Q: What surface does the binder cover on this target, a proteinase inhibitor I42 chagasin domain-containing protein from Coriobacteriia?

The target sequence is: MAAFVAFAVGCSAAPGSEVQIAEGSAEFSQSNLVVKLDANPTTGYEWTFQIDGSAVQPDGDEFVPASDGAQPKTGEGGVHTFNFKADGSGEATLTFTYARSWEASDSDKSVVLHATVENGAFTQVEEQA

The starting design, a 92-residue minibinder, is: MEGREMSDHIDELSDEELDRLEEKHGEDFYGVGMYIKAVKEYRRNPSPEIDEFIRPMREFFRRFQKYILRFMHKVGELPESLEEHYDYLERQ

Backbone model:
């Protein structure tokens, strides 16, 4: 049943390119996805990620401390930014883990995103529970 | 002297300086406490197993050494043995 919903949605600028997530935010536009996660490496913790699905490929990352202008929620530490590119069409699951790489802890965190890609462009990104 | 990060300077400190860092900052300070314990254990009983254990910590400090040293300097906890390395990184 194809309604005229696309006509109304196209006029109202639907939200879908900015995503608030646990520990930060994500934004996607065309072939680019940017995931920003609050981090404080003075505790020994860092974000790492794994991707399940070939429609999303890594495109670099960096950590910027608050002293260099990043705006983490607490004002301490900084922001670790991960870039991704869309490739082809399909779905992918991105799992980010915040941990010390030398020990598991009850304080470890994870953020799981599900992304949909169509014709080389992100069409949906959402946090999974 | 390119291609070698200075993050493993902590494993070049004397046992006395490692003891001071551990005493002042405790086991979990900056992840440094666990790394110090691993370095001291390796010195007492070197083995490939212990070396593999400290490798992730060494790689972590390589990635974040400038930020961690800058934080240690800000809070007045930078060891004397790392002052030259800190000065070098700040002039880059």
């Amino acid at each position: 049943m194809a309604a005229f919903v696309a006509f109304a949605v196209g006029c109202s600028a639907a939200p879908g390119s900015e995503v608030q997530i646990a520990e930060g935010s994500a934004e996607f536009s065309q072939s680019n996805l940017v995931v920003k996660l609050d981090a404080n490496p003075t505790t020994g913790y860092e974000w790492t990620f794994q991707i399940d699905g070939s429609a999303v490929q890594p495109d670099g990352d960096e950590f910027v401390p608050a002293s260099d202008g990043a705006q983490p929620k607490t004002g301490e530490g900084g922001v670790h930014t991960f870039n991704f590119k869309a490739d082809g069409s399909g779905e992918a699951t991105l799992t980010f883990t915040y941990a010390r790489s030398w020990e598991a802890s009850d304080s470890d965190k994870s953020v799981v995103l599900h992304a949909t890609v169509e014709n080389g462009a992100f069409t949906q990104v959402e946090e999974q529970a | 002297m390119e291609g070698r990060e200075m993050s493993d300077h902590i494993d070049e400190l004397s046992d006395e300086e490692l003891d001071r860092l551990e005493e002042k900052h405790g086991e979990d300070f900056y992840g440094v406490g666990m790394y110090i314990k691993a370095v001291k254990e390796y010195r007492r009983n070197p083995s490939p197993e212990i070396d593999e254990f400290i490798r992730p910590m060494r790689e972590f400090f390589r990635r974040f050494q400038k930020y961690i040293l800058r934080f240690m300097h800000k809070v007045g906890e930078l060891p004397e043995s790392l002052e030259e390395h800190y000065d070098y990184l700040e002039r880059q």

A: It covers a patch of loops and strands around the target's short helical turn, P41 to T43. The strands supply E46, F63 and P65, and a loop supplies S101 and W102. The binder meets this surface mainly with helix 4, joined by helix 3. All structures and binding effects here come from computation and would need experiments to confirm them.

Q: In the first trial, could F64I weaken the interaction with the target?

A: Yes, it is predicted to weaken it greatly. Binder F64, on helix 4, rests against target P41, E46 and F63, and with isoleucine no reliable complex emerges. A shorter, branched side chain probably cannot replace the broad ring. The starting sequence remains the working design.

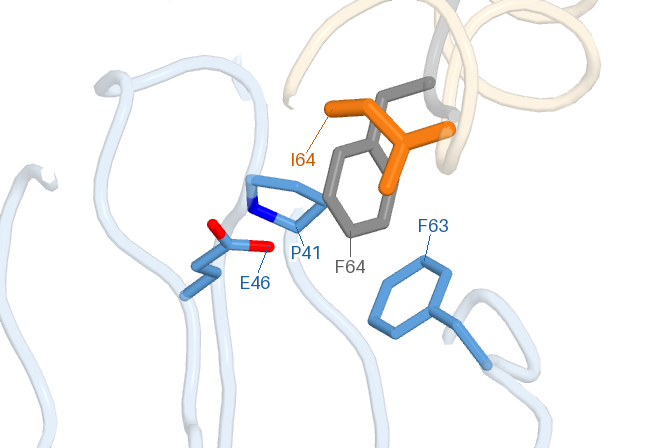
F64I beside target P41, E46 and F63, with the old side chain gray, the new one orange and target residues blue. Throughout, dashed lines are the polar contacts of just the one model drawn; some don't hold up in repeat predictions, and the text doesn't count them.

Q: Does P56K reduce the binder's affinity for the target?

A: No, it raises the predicted affinity. On binder helix 4, proline touches target S101, whereas lysine lies against target W102. Its long carbon chain may suit the indole ring, and removing proline may also steady the helix. P56K joins the working design.

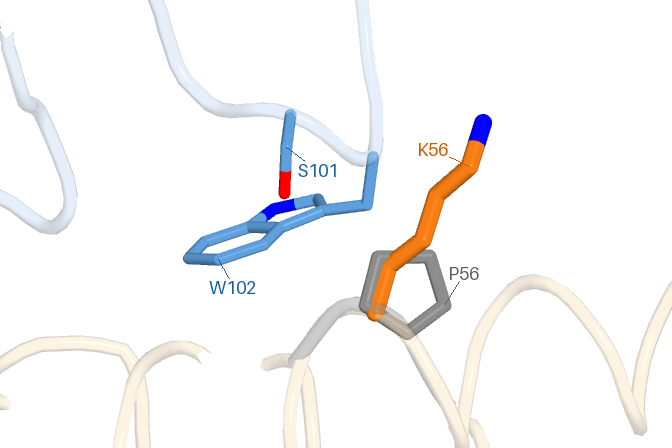
P56K with target S101 and W102.

Q: Is binding lost with F60L?

A: Yes, modelled binding declines steeply. Binder F60, on helix 4, spans target P41, G44, E46 and W102, and the leucine variant cannot be placed with confidence. Leucine is hydrophobic too, but seems too small to bridge these residues. F60 stays.

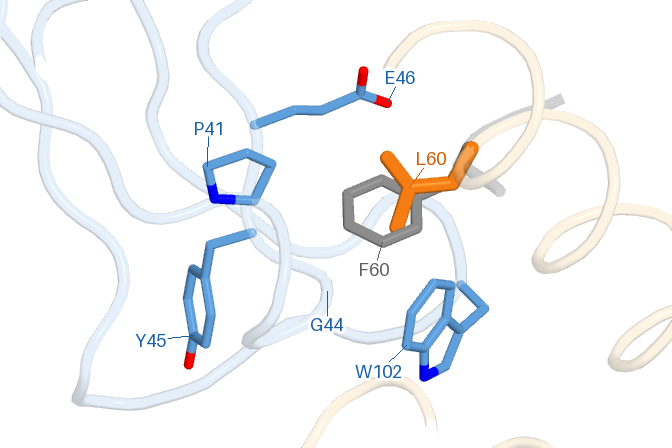
F60L among target P41, G44, Y45, E46 and W102.

Q: Up, down, or flat: how does Y67K affect binding?

A: Far down, in the prediction. The tyrosine on binder helix 4 covers target P41, T42, F63 and P65, while lysine leaves no convincing bound arrangement. A flexible, charged chain is probably a poor match for this largely nonpolar patch, and the swap is dropped.

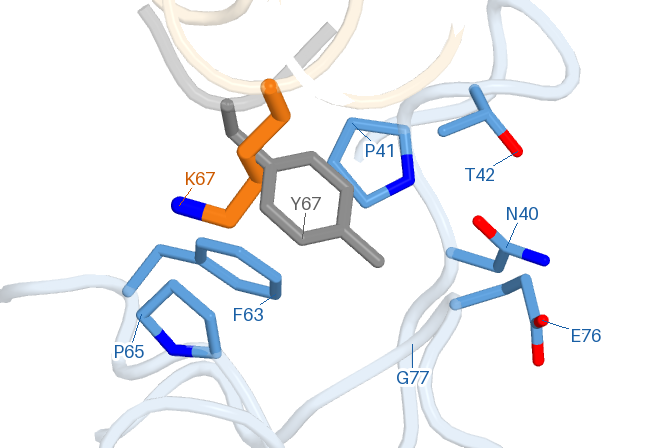
Y67K laid onto the earlier design's pose, near target P41, T42, F63 and P65.

Q: Could Y30P weaken the interaction?

A: Unlikely; it is expected to strengthen it greatly. On binder helix 3, tyrosine contacts target T42, while proline sits against target T43. Elsewhere, binder M34 gains contact with target R100 and W102, and binder I68 with target P41. The compact ring may let both helices settle more snugly. The working design now carries Y30P/P56K.

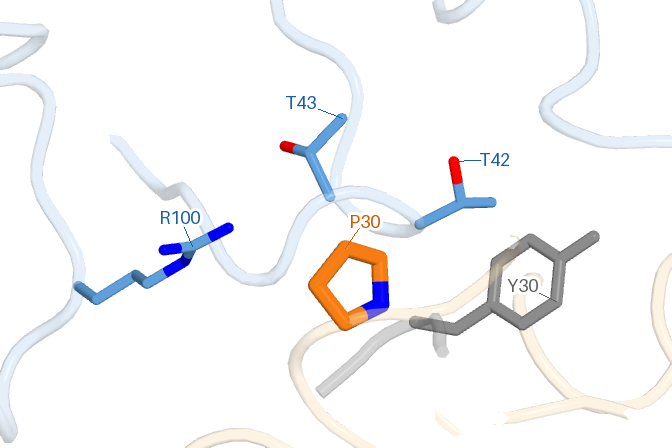
Y30P with target T42, T43 and R100.

Q: Does F64D reduce affinity?

A: Yes, computed affinity falls sharply. In the working design, binder F64 touches target H80 as well as P41, E46 and F63. Aspartate yields no dependable complex, plausibly because it removes the ring and brings a negative charge near target E46. It is not kept.

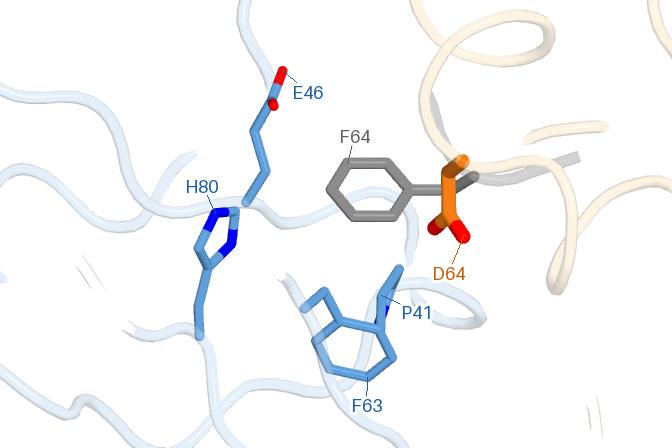
F64D laid onto the earlier design's pose, near target P41, E46, F63 and H80.

Q: Is binding lost with F64M?

A: Yes, predicted binding declines. Of the phenylalanine's target partners, methionine keeps only P41. Target T42 gains a backbone hydrogen bond with binder G31 and contact with binder I68 and F71, but loses binder Y67. A flexible hydrophobic chain apparently replaces only part of the ring's packing, so F64 stays.

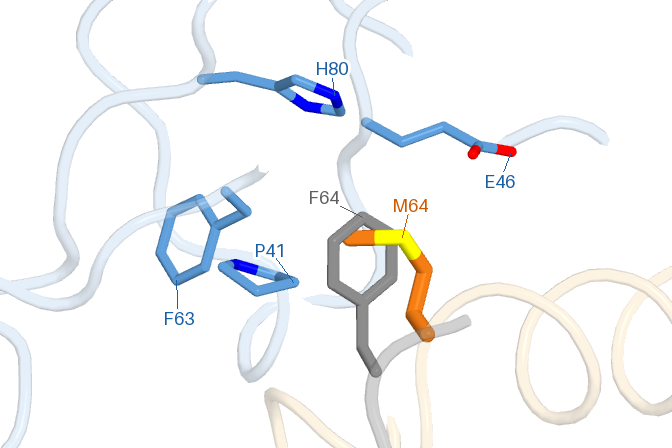
F64M beside target P41, E46, F63 and H80.

Q: Up, down, or flat: what does M34Q do to binding?

A: Flat, as modelled. Methionine on binder helix 3 leans on target R100, W102 and E103. Glutamine instead hydrogen-bonds to W102 and E103, while binder F53 loses contact with target W102. The polar bonds may roughly repay the lost packing. The working design keeps M34.

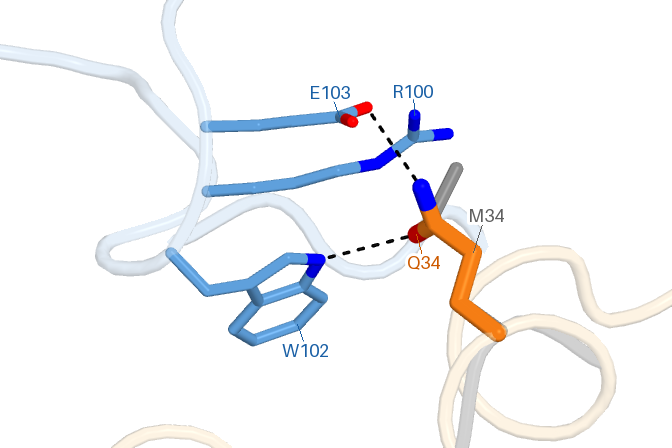
M34Q with target R100, W102 and E103.

Q: Could Y67W weaken the interaction?

A: Yes, the prediction is a weaker one. Binder Y67 covers target P41, T42, F63 and P65, and now also hydrogen-bonds to the backbone of target G77. Tryptophan retains only the F63 and P65 contacts. Tyrosine's shape and hydroxyl seem to matter more than ring size, and it stays.

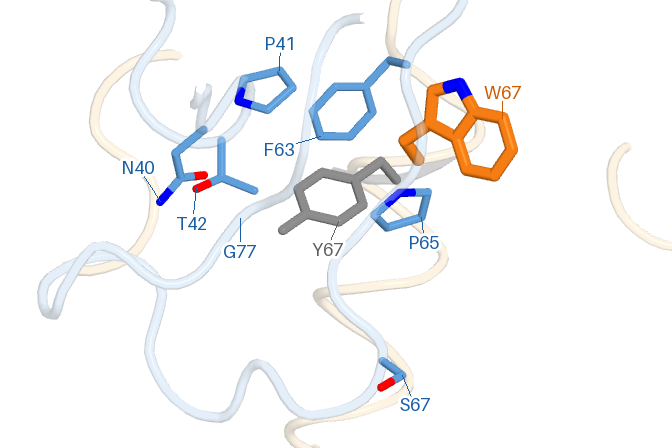
Y67W among target P41, T42, F63, P65 and G77.

Q: Does F71E reduce the binder's affinity?

A: No, computed affinity rises. In the working design, this phenylalanine on helix 4 lies against target K73 and T74. Glutamate contacts target T42 and hydrogen-bonds to the backbone of target G75, although binder F53 loses touch with target W102. A polar group may suit the loop's available backbone better than a ring does. The working design becomes Y30P/P56K/F71E.

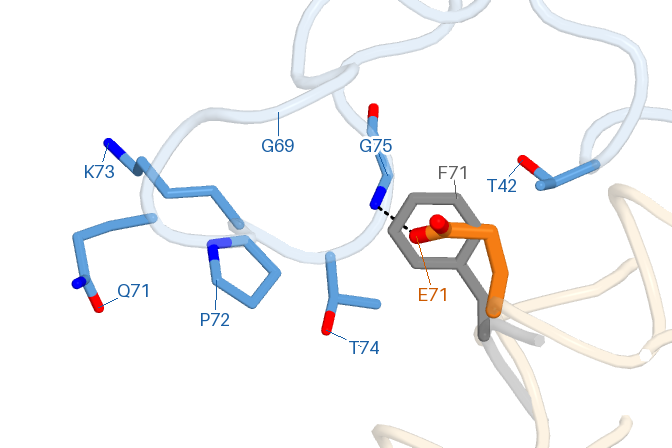
F71E near target T42, K73, T74 and G75.

Q: Is binding lost with R63Y?

A: Yes, a large decline is predicted. Binder R63, on helix 4, forms a salt bridge with target E46. Tyrosine trades it for hydrogen bonds to target D61 and H80 and packing against H80. Meanwhile, binder F64 loses target H80 and binder I68 loses target P41. The new bonds apparently cannot cover these losses, so R63 stays.

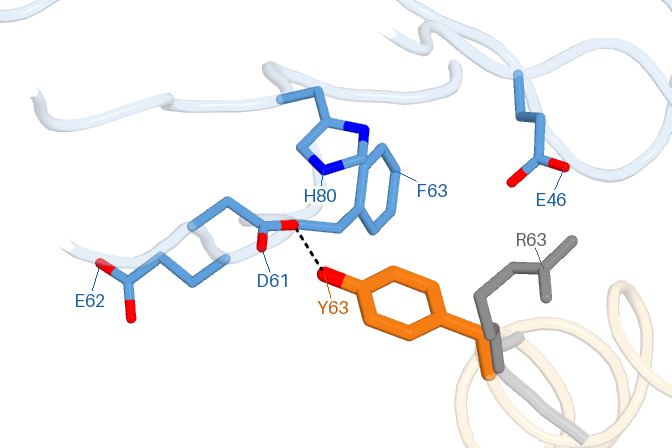
R63Y with target E46, D61 and H80.

Q: Up, down, or flat: how does P30N affect binding?

A: Down by a wide margin, as computed. Binder P30 rests on target T43, whereas asparagine only grazes target T42, T43 and R100, and binder I68 parts from target P41. This suggests that proline's rigid, nonpolar ring helps seat the binder. The swap is set aside.

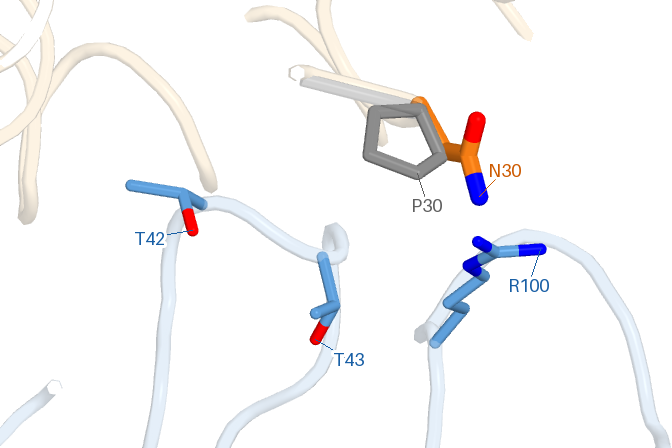
P30N beside target T42, T43 and R100.

Q: Could V75L weaken the interaction?

A: Unlikely; it is expected to stay similar. Valine on binder helix 4 hardly reaches target T74, and the longer leucine does settle against it. That contact may be too peripheral to matter, and the working design keeps V75.

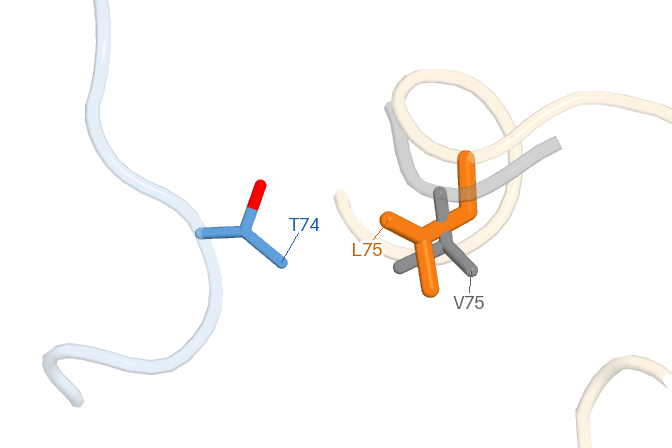
V75L next to target T74.

Q: Does P30D reduce affinity?

A: Yes, it reduces the modelled affinity. Aspartate gives up proline's fit against target T43 and only brushes target T42, T43 and R100. Binder I68 shifts from target P41 to T42, and new hydrogen bonds link binder D28 to target T42 and binder K74 to target K73. These may soften the loss compared with asparagine, but P30 stays.

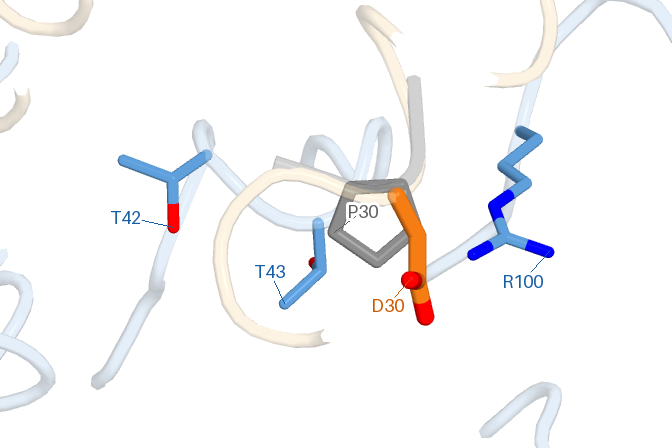
P30D beside target T42, T43 and R100.

Q: Is binding lost with F60W?

A: No, it is predicted to be preserved. Tryptophan keeps target P41, G44 and W102, exchanges E46 for T42, and hydrogen-bonds to the P41 backbone. Binder G31 and K56 gain hydrogen bonds to the target backbone at T42 and S101, respectively, and binder I68 moves from target P41 to T42. Given the leucine trial, a large aromatic ring seems to be what counts. With no clear gain, F60 remains.

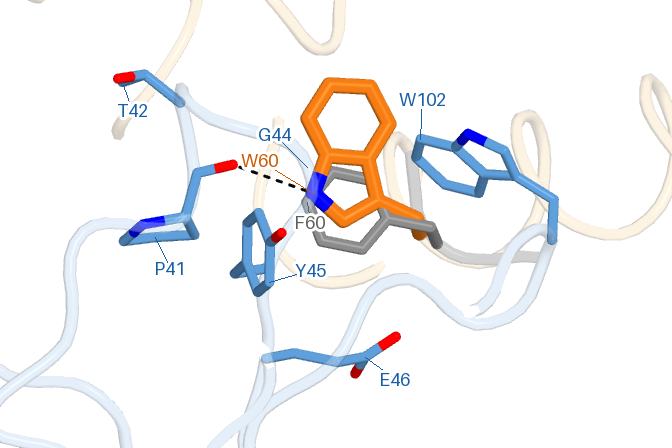
F60W among target P41, T42, G44, E46 and W102.

Q: Up, down, or flat: what does R63G do to binding?

A: Steeply down, by prediction. Glycine has no side chain to pair with target E46, and the binder's placement becomes uncertain. It may also loosen helix 4, but tyrosine's poor showing here points to the salt bridge as the shared loss. R63 is retained.

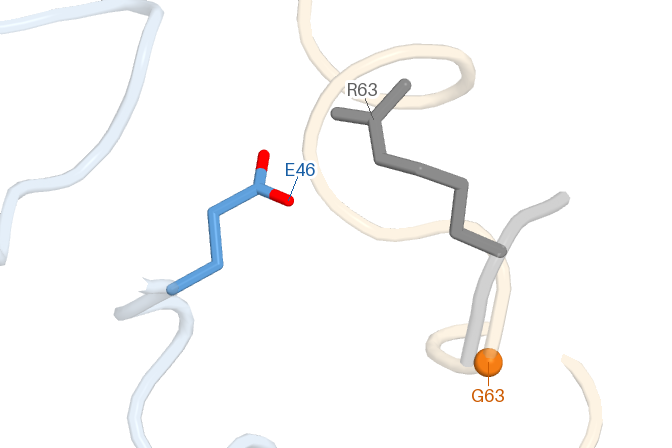
R63G laid onto the earlier design's pose, near target E46.

Q: Could V75N weaken the interaction?

A: Unlikely; computed binding stays about level. Binder V75 only skims target T74, and asparagine makes no lasting contact. Valine, leucine and asparagine fare alike, so the position appears to contribute little. The working design is unchanged.

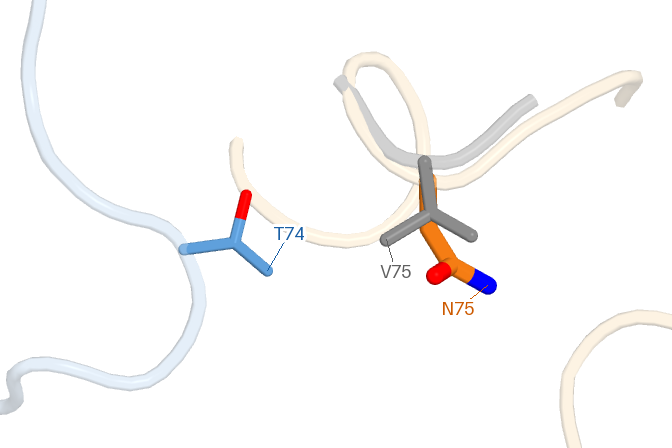
V75N next to target T74.

Q: Does L21F reduce the binder's affinity?

A: No, predicted affinity is much the same. This position lies on binder helix 2, where neither leucine nor phenylalanine holds any contact with the target. The swap is not carried forward.

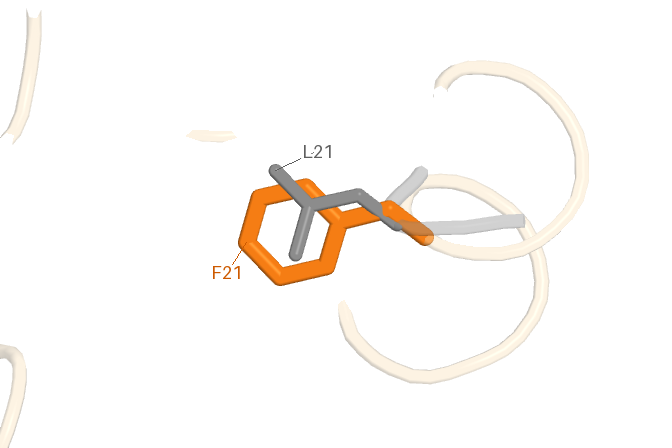
L21F, with no target residue close enough to be drawn.

Q: Is binding lost with M34Q, now that the working design includes F71E?

A: No, modelled binding is again preserved. Glutamine replaces methionine's packing against target R100 and W102 with hydrogen bonds to target W102 and E103. This time binder F53 gains contact with target W102, which suggests that this contact decides little either way. M34 stays.

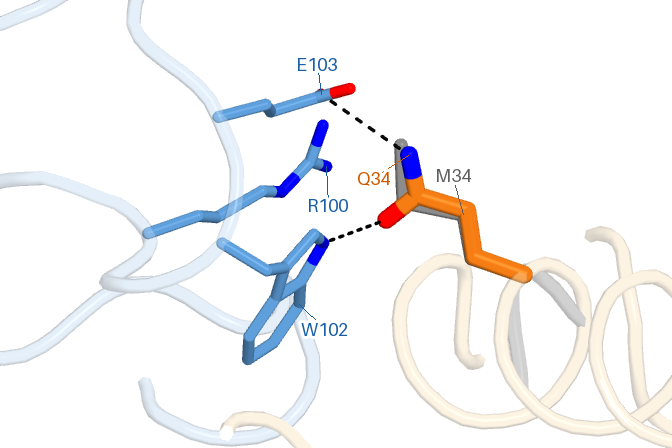
M34Q near target R100, W102 and E103.

Q: Which design comes out best overall?

A: The one carrying Y30P/P56K/F71E. It is predicted to bind far better than the starting design, and its interface is modelled with confidence.

Its sequence is: MEGREMSDHIDELSDEELDRLEEKHGEDFPGVGMYIKAVKEYRRNPSPEIDEFIRKMREFFRRFQKYILREMHKVGELPESLEEHYDYLERQ

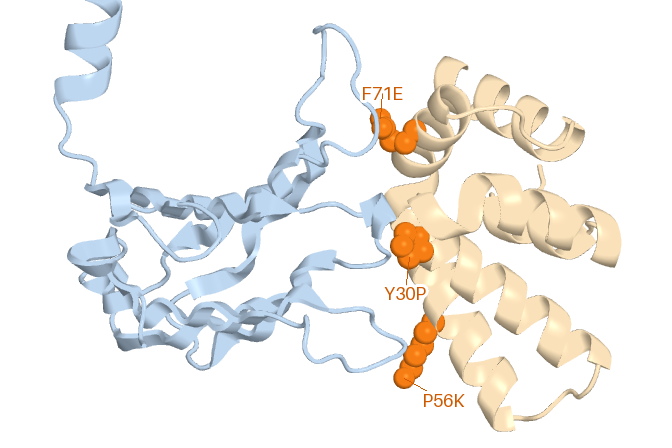
The whole final complex, with the target pale blue, the binder pale orange and the side chains that differ from the start as orange spheres.

Q: What does this target want from a binder?

A: The predictions favor an aromatic face on binder helix 4, gathered around target P41: phenylalanine or tryptophan at 60, phenylalanine at 64, and tyrosine at 67, where it can also bond to the backbone of target G77. Beside these rings, they favor arginine at binder position 63 to pair with target E46.

Around that core, they prefer a binder with compact proline at 30 against target T43, lysine at 56 along target W102, and glutamate at 71 reaching the backbone of target G75. Binder positions 21, 34 and 75 tolerate the swaps tried.

They argue against nonaromatic replacements at binder positions 60, 64 and 67, tryptophan at 67, and tyrosine, asparagine or aspartate at 30. They also disfavor giving up the salt bridge or the core packing, even where new hydrogen bonds appear in exchange.